The target is an acyl-CoA dehydrogenase family protein from Sphingomonadaceae.

Target sequence: FTAVQLGGIEGLLTEIRKAMRPAAREDPVQRARFADAVASARTAYLWVRECALRAASQDPDSPAFAQMTRGIVERGGLDMIEAAARITGTYSALDGTRIDKISRDLSLYLRQAGPDYARDCAAQAWLERDPWGPADRLW

Starting minibinder: MFEIFVAFLTAVLSDEDDEGLTDRTVLAAARLPFEVATGGDVEKAKKDLKKAVSKIDPSKVSKVDKFAEAIKNN

Backbone model:
């Protein structure tokens, strides 16, 4: 479900950007909220990319990274839904109905995930391993 | 599902330079499972992903169809 969640995060960020009218784009508070949304999406994307690269190189830490990535993407999804709510709360436009649909669909996939369990699995692996491997990478 | 997604990215990501792999490609690859799962516009998502993959390596475009079939069967 992590790929579905990342796709929903991207889709929601796209709609948030479209919903920001010129008045919101000139408002420093709304710009800061949008920057937080970008950071959440970028963070989820970067972890997915790193997870894929470690899987491709058969890195022994790849399973722990996959579990951590699952938790990071689920957190990013929740943060994106919150950002959408905060930004659309300043609009009374019909564009909010697409945001509401994507938010509901994404939320269903987030509730099916176990983010605390995934992070616990990653932590157990990392607590048992030297944080610096032969490639001089942090885990 | 996630294993299928990572395998697809690995097939596109490995040994290519950074310009061969873009944020657009990874995010387009994630958009396809989202549209399939939510009953959205799957054909547009597939077309966008094919366009992104074609910029990397046109010979890999057929992998998008296999990826889409694997997602639909999951």

All structures and effects described here come from a structural model and remain untested predictions.

## Mutant 1: positions 21 and 37

Leu21Met with Ala37Pro sharply decreases predicted affinity relative to the starting design, our baseline. In the binder's second helix, Leu21 grazes the target's Arg49, while Ala37 rests against its Val4 and Tyr109. The mutant cannot be placed reliably on the target. Proline lacks a backbone hydrogen-bond donor and may distort the helix.

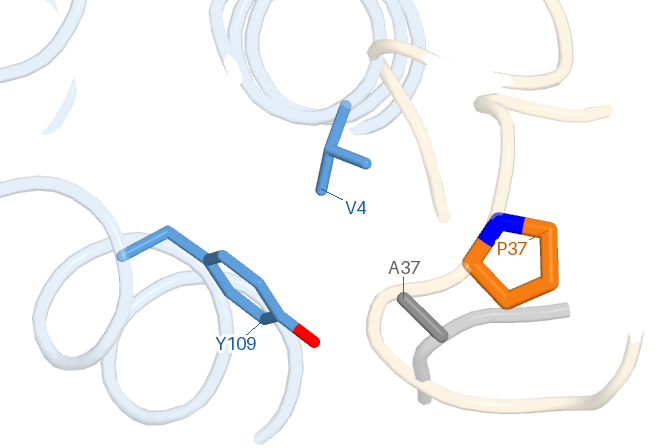
Ala37Pro overlaid on the baseline pose, with the old side chain gray, the new one orange and the target's Val4 and Tyr109 blue. Dashes in these pictures mark polar contacts in a single prediction; the text follows the consensus of the predictions, so the two can differ.

## Mutant 2: positions 9 and 23

Predicted affinity decreases with Leu9Asp and Asp23Gly, and the binding mode becomes uncertain. Leu9, in the first helix, covers the target's Ala52, a poor partner for a charge. Asp23, in the second, forms a salt bridge with the target's Arg42 and a hydrogen bond with its Tyr45. Glycine can supply neither, so both mutations are suspect.

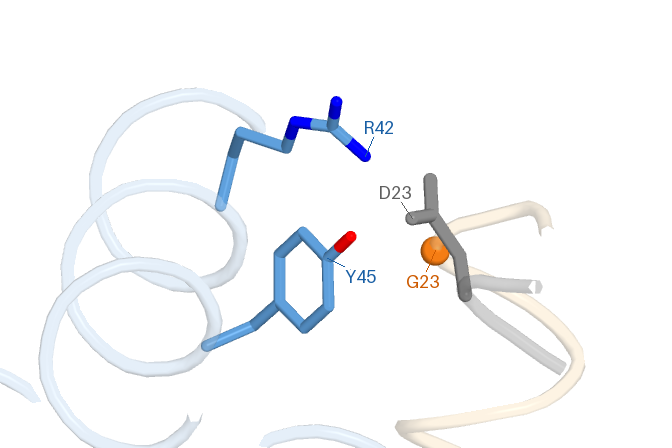
Asp23Gly beside the target's Arg42 and Tyr45.

## Mutant 3: positions 31 and 38

Arg31Tyr and Thr38Lys together decrease predicted affinity. The binder's Arg31 pairs with the target's Glu10, despite the like charge of nearby Arg98, and Thr38 leans on the target's Asp105. No dependable complex emerges. Tyrosine gives up the salt bridge, and any attraction between lysine and Asp105 appears insufficient to compensate.

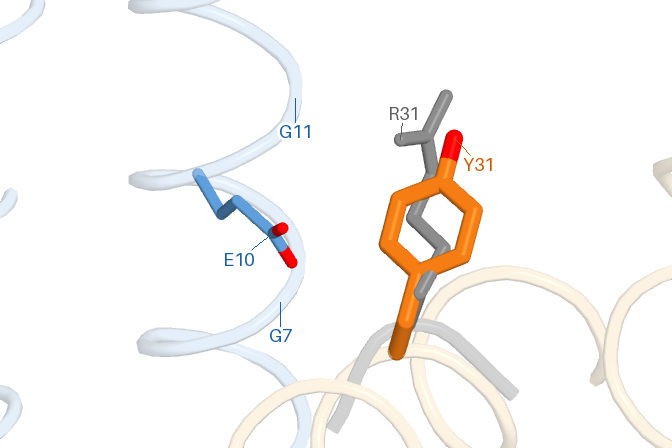
Arg31Tyr near the target's Gly7, Glu10 and Gly11.

## Mutant 4: positions 23 and 30

Combining Asp23Ser with Ala30Gln brings a large decrease in predicted affinity and no trustworthy pose. Serine lacks the charge that pairs Asp23 with the target's Arg42. The binder's Ala30 sits against the target's Leu6, where a longer, polar glutamine may fit poorly.

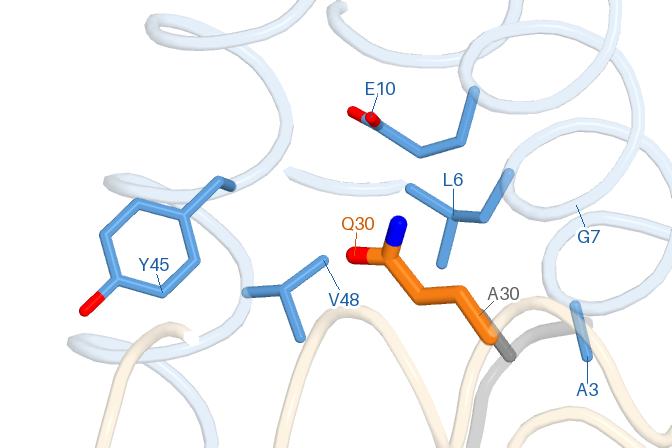
Ala30Gln amid target residues including Ala3, Leu6 and Val48.

## Mutant 5: positions 27 and 30

With Leu27Val and Ala30Met, predicted affinity decreases and the pose is unresolved. The binder's Leu27 spans the target's Leu6, Glu10 and Tyr45. Valine may be too short to do so, while methionine may crowd the neighboring space that Ala30 occupies.

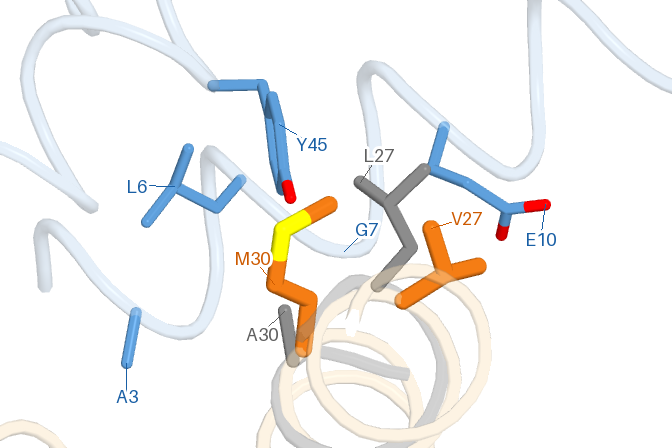
Leu27Val and Ala30Met near the target's Leu6, Glu10 and Tyr45.

## Mutant 6: positions 22 and 27

Thr22Ile with Leu27Phe increases predicted affinity, and this mutant becomes the baseline. Phenylalanine keeps leucine's contacts with the target's Leu6, Glu10 and Tyr45. Isoleucine, like threonine, brushes the target's Tyr45, but also reaches its Arg49. Extra nonpolar surface may help, though neither mutation can be credited alone.

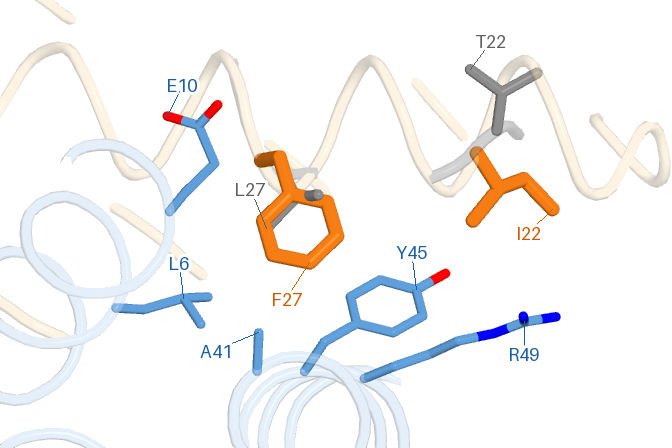
Thr22Ile and Leu27Phe with the target's Leu6, Glu10, Ala41, Tyr45 and Arg49.

## Mutant 7: positions 27 and 31

Predicted affinity decreases steeply with Phe27Ile and Arg31Phe, leaving no credible complex. The binder loses the charge that pairs with the target's Glu10. Isoleucine also branches close to the backbone, which may keep it from following phenylalanine across the target's Leu6 and Tyr45.

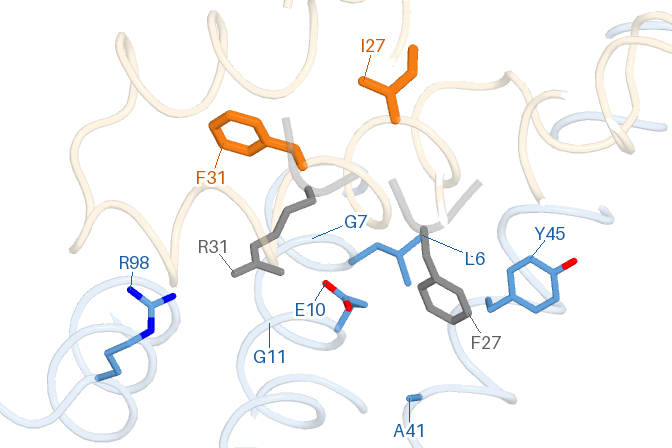
Phe27Ile and Arg31Phe overlaid on the baseline pose, near the target's Leu6, Glu10, Tyr45 and Arg98.

## Mutant 8: positions 1 and 27

Met1Ile plus Phe27Thr greatly decreases predicted affinity, and the binder's placement is uncertain. Its terminal Met1 has no lasting target contact, so position 27 is the likelier cause. Threonine, small and polar, probably leaves the target's Leu6 and Tyr45 poorly covered.

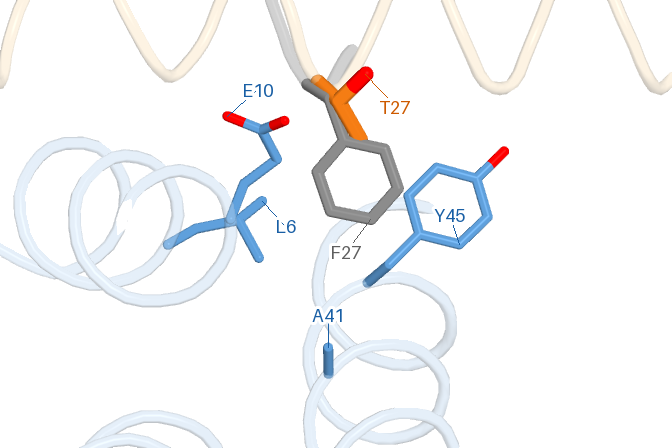
Phe27Thr facing the target's Leu6, Glu10, Ala41 and Tyr45.

## Mutant 9: positions 26 and 30

Val26Phe and Ala30Met cause a large decrease in predicted affinity. Phe26 keeps valine's contact with the target's Tyr45 and adds Arg49. Met30 extends beyond the target's Leu6 to Ala3 and Val48, while the binder's Phe5 loses its hold on Ala3. The added bulk may disturb an already close fit, so more contact need not be better.

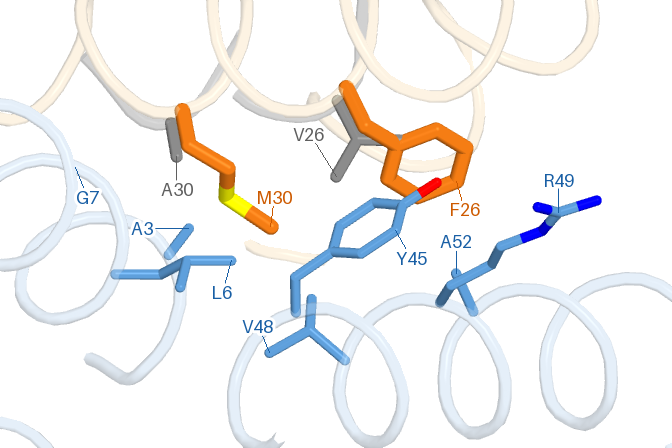
Val26Phe and Ala30Met among target residues including Ala3, Leu6, Tyr45, Val48 and Arg49.

## Mutant 10: positions 34 and 37

Pairing Phe34Leu with Ala37His decreases predicted affinity markedly, without a reliable pose. The binder's Phe34 lies over the target's Val4, Gly7, Gly8, Ile102 and Asp105. Glycines leave room for a broad ring, which leucine may fail to fill. Histidine could also crowd the target's Val4 and Tyr109.

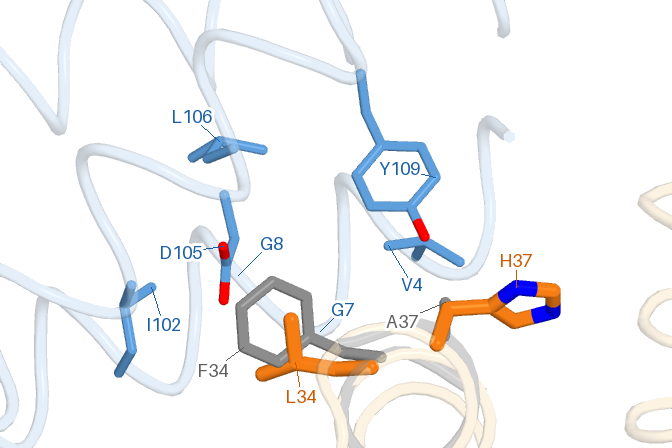
Phe34Leu and Ala37His near target residues including Val4, Gly7, Gly8, Ile102 and Tyr109.

## Mutant 11: positions 28 and 36

Predicted affinity increases with Ala28Gly and Val36Ile, and both are carried into the baseline. These second-helix positions make no persistent target contact before or after mutation, so the contacts do not explain the gain.

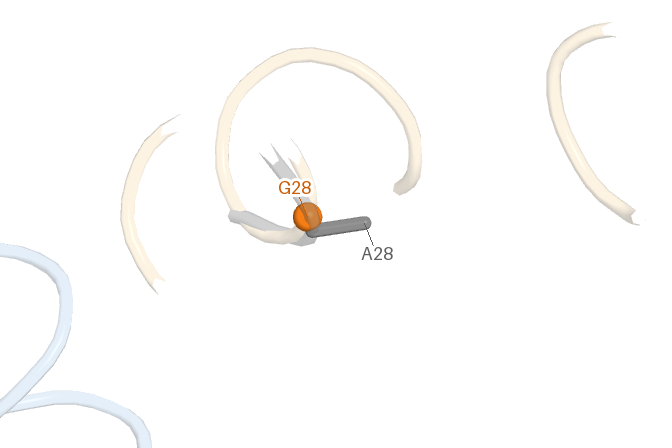
Ala28Gly, with no target residue close enough to be drawn.

## Mutant 12: positions 23 and 31

Asp23Asn with Arg31Lys decreases predicted affinity. In the current baseline, Asp23 bridges to the target's Arg42 and Arg49 and hydrogen-bonds to its Tyr45. Neutral asparagine merely rests against Tyr45. Lysine preserves the salt bridge to the target's Glu10 but loses arginine's contact with Gly11, and the binder's first helix rearranges its contacts. Even conservative mutations can remove useful chemistry.

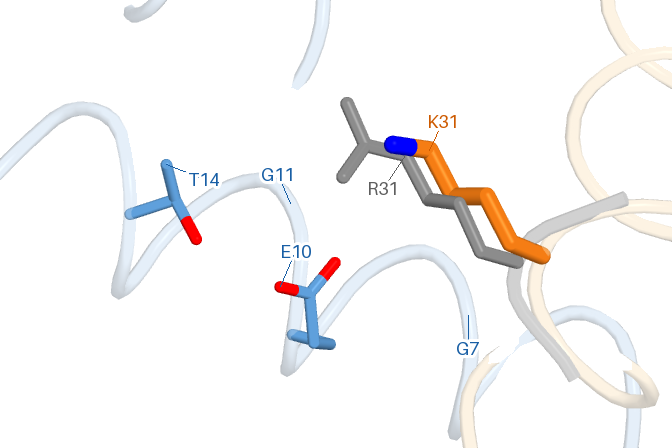
Arg31Lys beside the target's Gly7, Glu10, Gly11 and Thr14.

## Mutant 13: positions 1 and 38

A large decrease in predicted affinity follows Met1Leu and Thr38Tyr, and the model cannot settle on a complex. Met1 only skims the target's Val4. Thr38 touches the target's Asp105 and makes a backbone hydrogen bond to its Lys101, a close approach that bulky tyrosine may prevent.

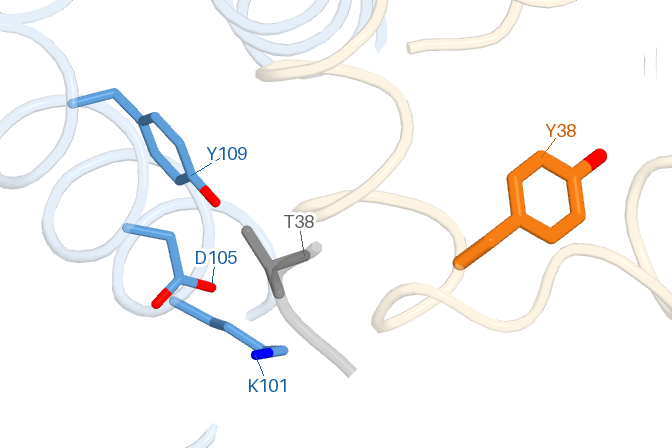
Thr38Tyr overlaid on the baseline pose, near the target's Lys101, Asp105 and Tyr109.

## Mutant 14: positions 1 and 31

Met1Ser with Arg31Lys strongly decreases predicted affinity and leaves the pose in doubt. Lysine reaches the target's Glu10 in mutant 12, so charge alone seems an incomplete explanation. Arginine's contact with the target's Gly11 may matter, as may methionine's light touch on its Val4.

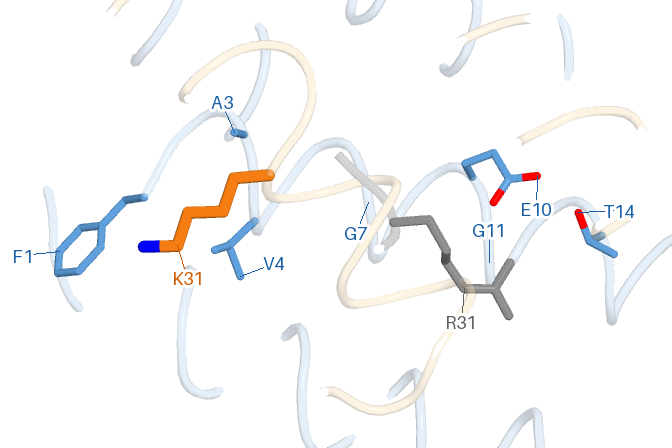
Arg31Lys overlaid on the baseline pose, near target residues including Glu10 and Gly11.

## Mutant 15: positions 1 and 39

Predicted affinity decreases substantially with Met1Trp and Gly39Tyr, both outside the binder's helices. Tryptophan meets the target's Val4 more fully than methionine does, while tyrosine, like glycine, only grazes its Lys101. Elsewhere, the binder's Asp23 loses its salt bridge to the target's Arg49. The large rings may shift the binder, or the loop may need glycine's flexibility.

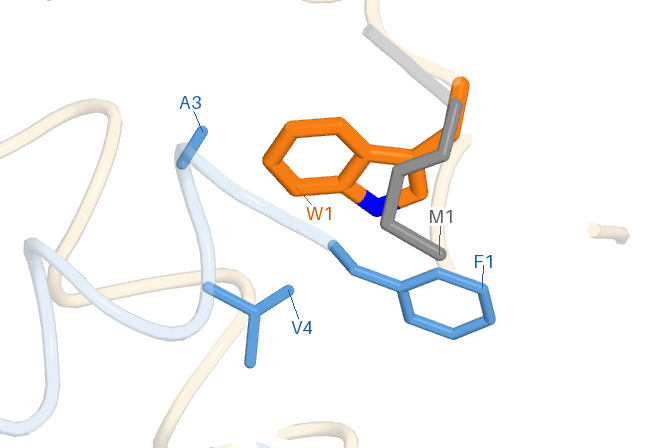
Met1Trp beside the target's Phe1, Ala3 and Val4.

## Mutant 16: positions 2 and 31

Phe2Ile and Arg31Glu decrease predicted affinity sharply, with no convincing binding mode. Glutamate would turn the attraction to the target's Glu10 into repulsion. Isoleucine also removes the first-helix ring that covers the target's Cys51 and Ala52.

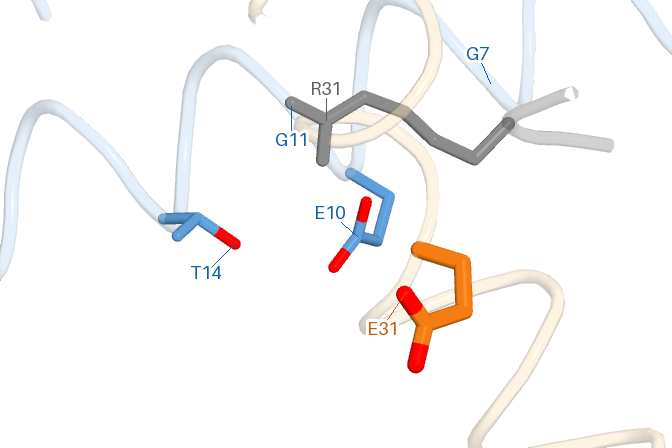
Arg31Glu overlaid on the baseline pose, near the target's Gly7, Glu10, Gly11 and Thr14.

## Mutant 17: positions 6 and 34

With Val6Leu and Phe34Met, predicted affinity decreases greatly and the complex is poorly defined. The binder's Val6 nestles against the target's Ala52, Ala55 and Ala56, where leucine may be too long. Flexible methionine may replace Phe34 poorly on the patch around the target's Gly7, Gly8, Ile102 and Leu106.

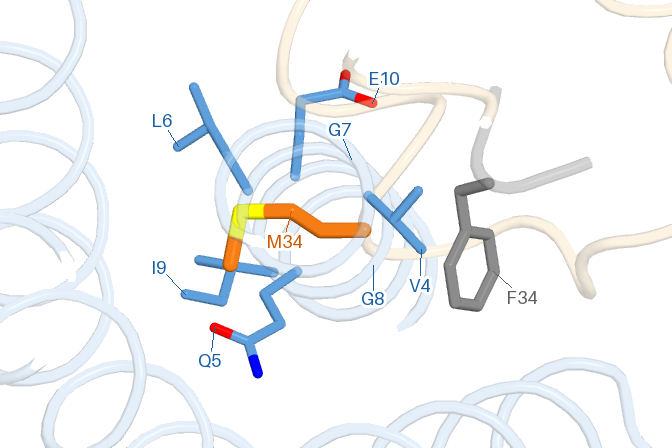
Phe34Met beside the target's residues Val4 through Glu10.

## Mutant 18: positions 27 and 33

Phe27Leu with Pro33Met produces a large increase in predicted affinity and becomes the baseline. The restored leucine touches the same target residues as phenylalanine: Leu6, Glu10 and Tyr45. Proline only grazes the target's Val4, whereas methionine lies against both Ala3 and Val4, although the binder's Ala37 loses contact with the target's Tyr109. Better nonpolar coverage and a more regular helix are plausible reasons, but neither mutation is tested alone.

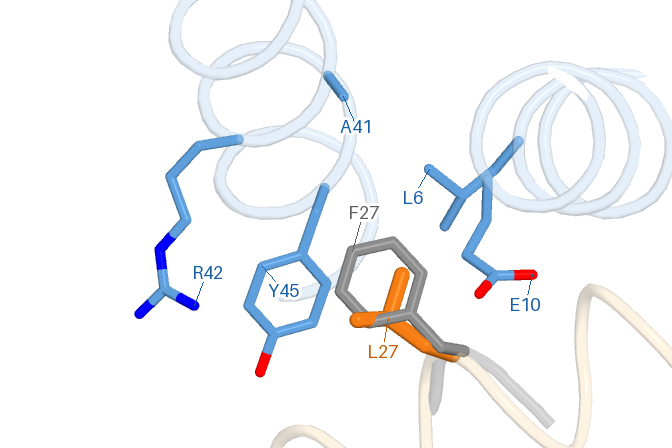
Phe27Leu with the target's Leu6, Glu10, Ala41, Arg42 and Tyr45.

## Mutant 19: positions 27 and 31

Leu27Glu and Arg31His decrease predicted affinity by a wide margin. Glutamate loses leucine's contact with the target's Leu6 and puts a negative charge beside its Glu10. Histidine gives up the Glu10 salt bridge and only brushes the target's Gly7 and Gly11. The binder's Ala37 regains the target's Tyr109, apparently too little to compensate.

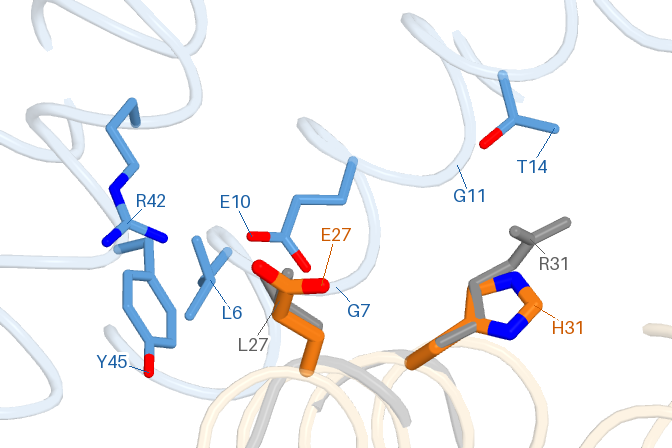
Leu27Glu and Arg31His near target residues including Leu6, Gly7, Glu10, Gly11 and Tyr45.

## What the predictions favor

The best design is mutant 18, which carries Thr22Ile, Ala28Gly, Pro33Met and Val36Ile. Its interface is modelled with confidence, and its predicted affinity is far above that of the starting design.

Final sequence: MFEIFVAFLTAVLSDEDDEGLIDRTVLGAARLMFEIATGGDVEKAKKDLKKAVSKIDPSKVSKVDKFAEAIKNN

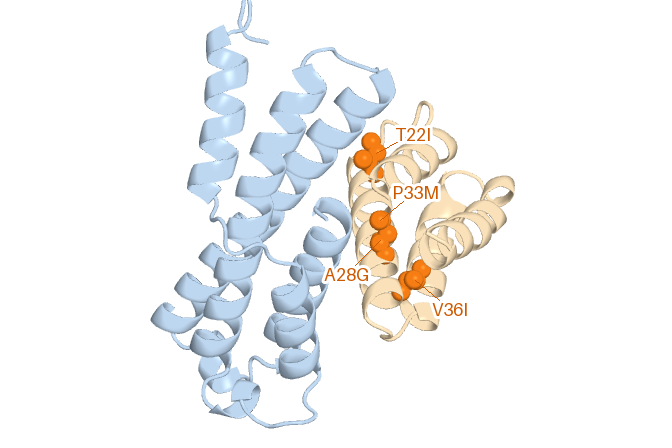
The final complex, with the target pale blue, the binder pale orange and side chains that differ from the start as orange spheres.

Because the mutations come in pairs, preferences at single positions are inferences. The predictions favor a nonpolar core on the binder's second helix: leucine or phenylalanine at 27 against the target's Leu6 and Tyr45, a compact Val26 and Ala30, methionine at 33 over the target's Ala3 and Val4, and phenylalanine at 34 over its Gly7 and Gly8. In the first helix, Phe2, Phe5 and Val6 extend this surface across the target's Val48, Cys51, Ala52 and Ala56.

Around that core, the predictions favor matched charges: aspartate at 23 for the target's Arg42, Arg49 and Tyr45, and arginine at 31 for its Glu10. The binder's Glu19 and Ile22 also meet the target's Arg49, and Thr38 lies close to its Lys101 and Asp105.

The changes to avoid are neutralizing position 23, replacing Arg31, placing acids near the target's Glu10, shrinking the ring at 34, using valine, isoleucine or threonine at 27, and adding bulk at 30 or 38. Proline within the second helix also appears unfavorable.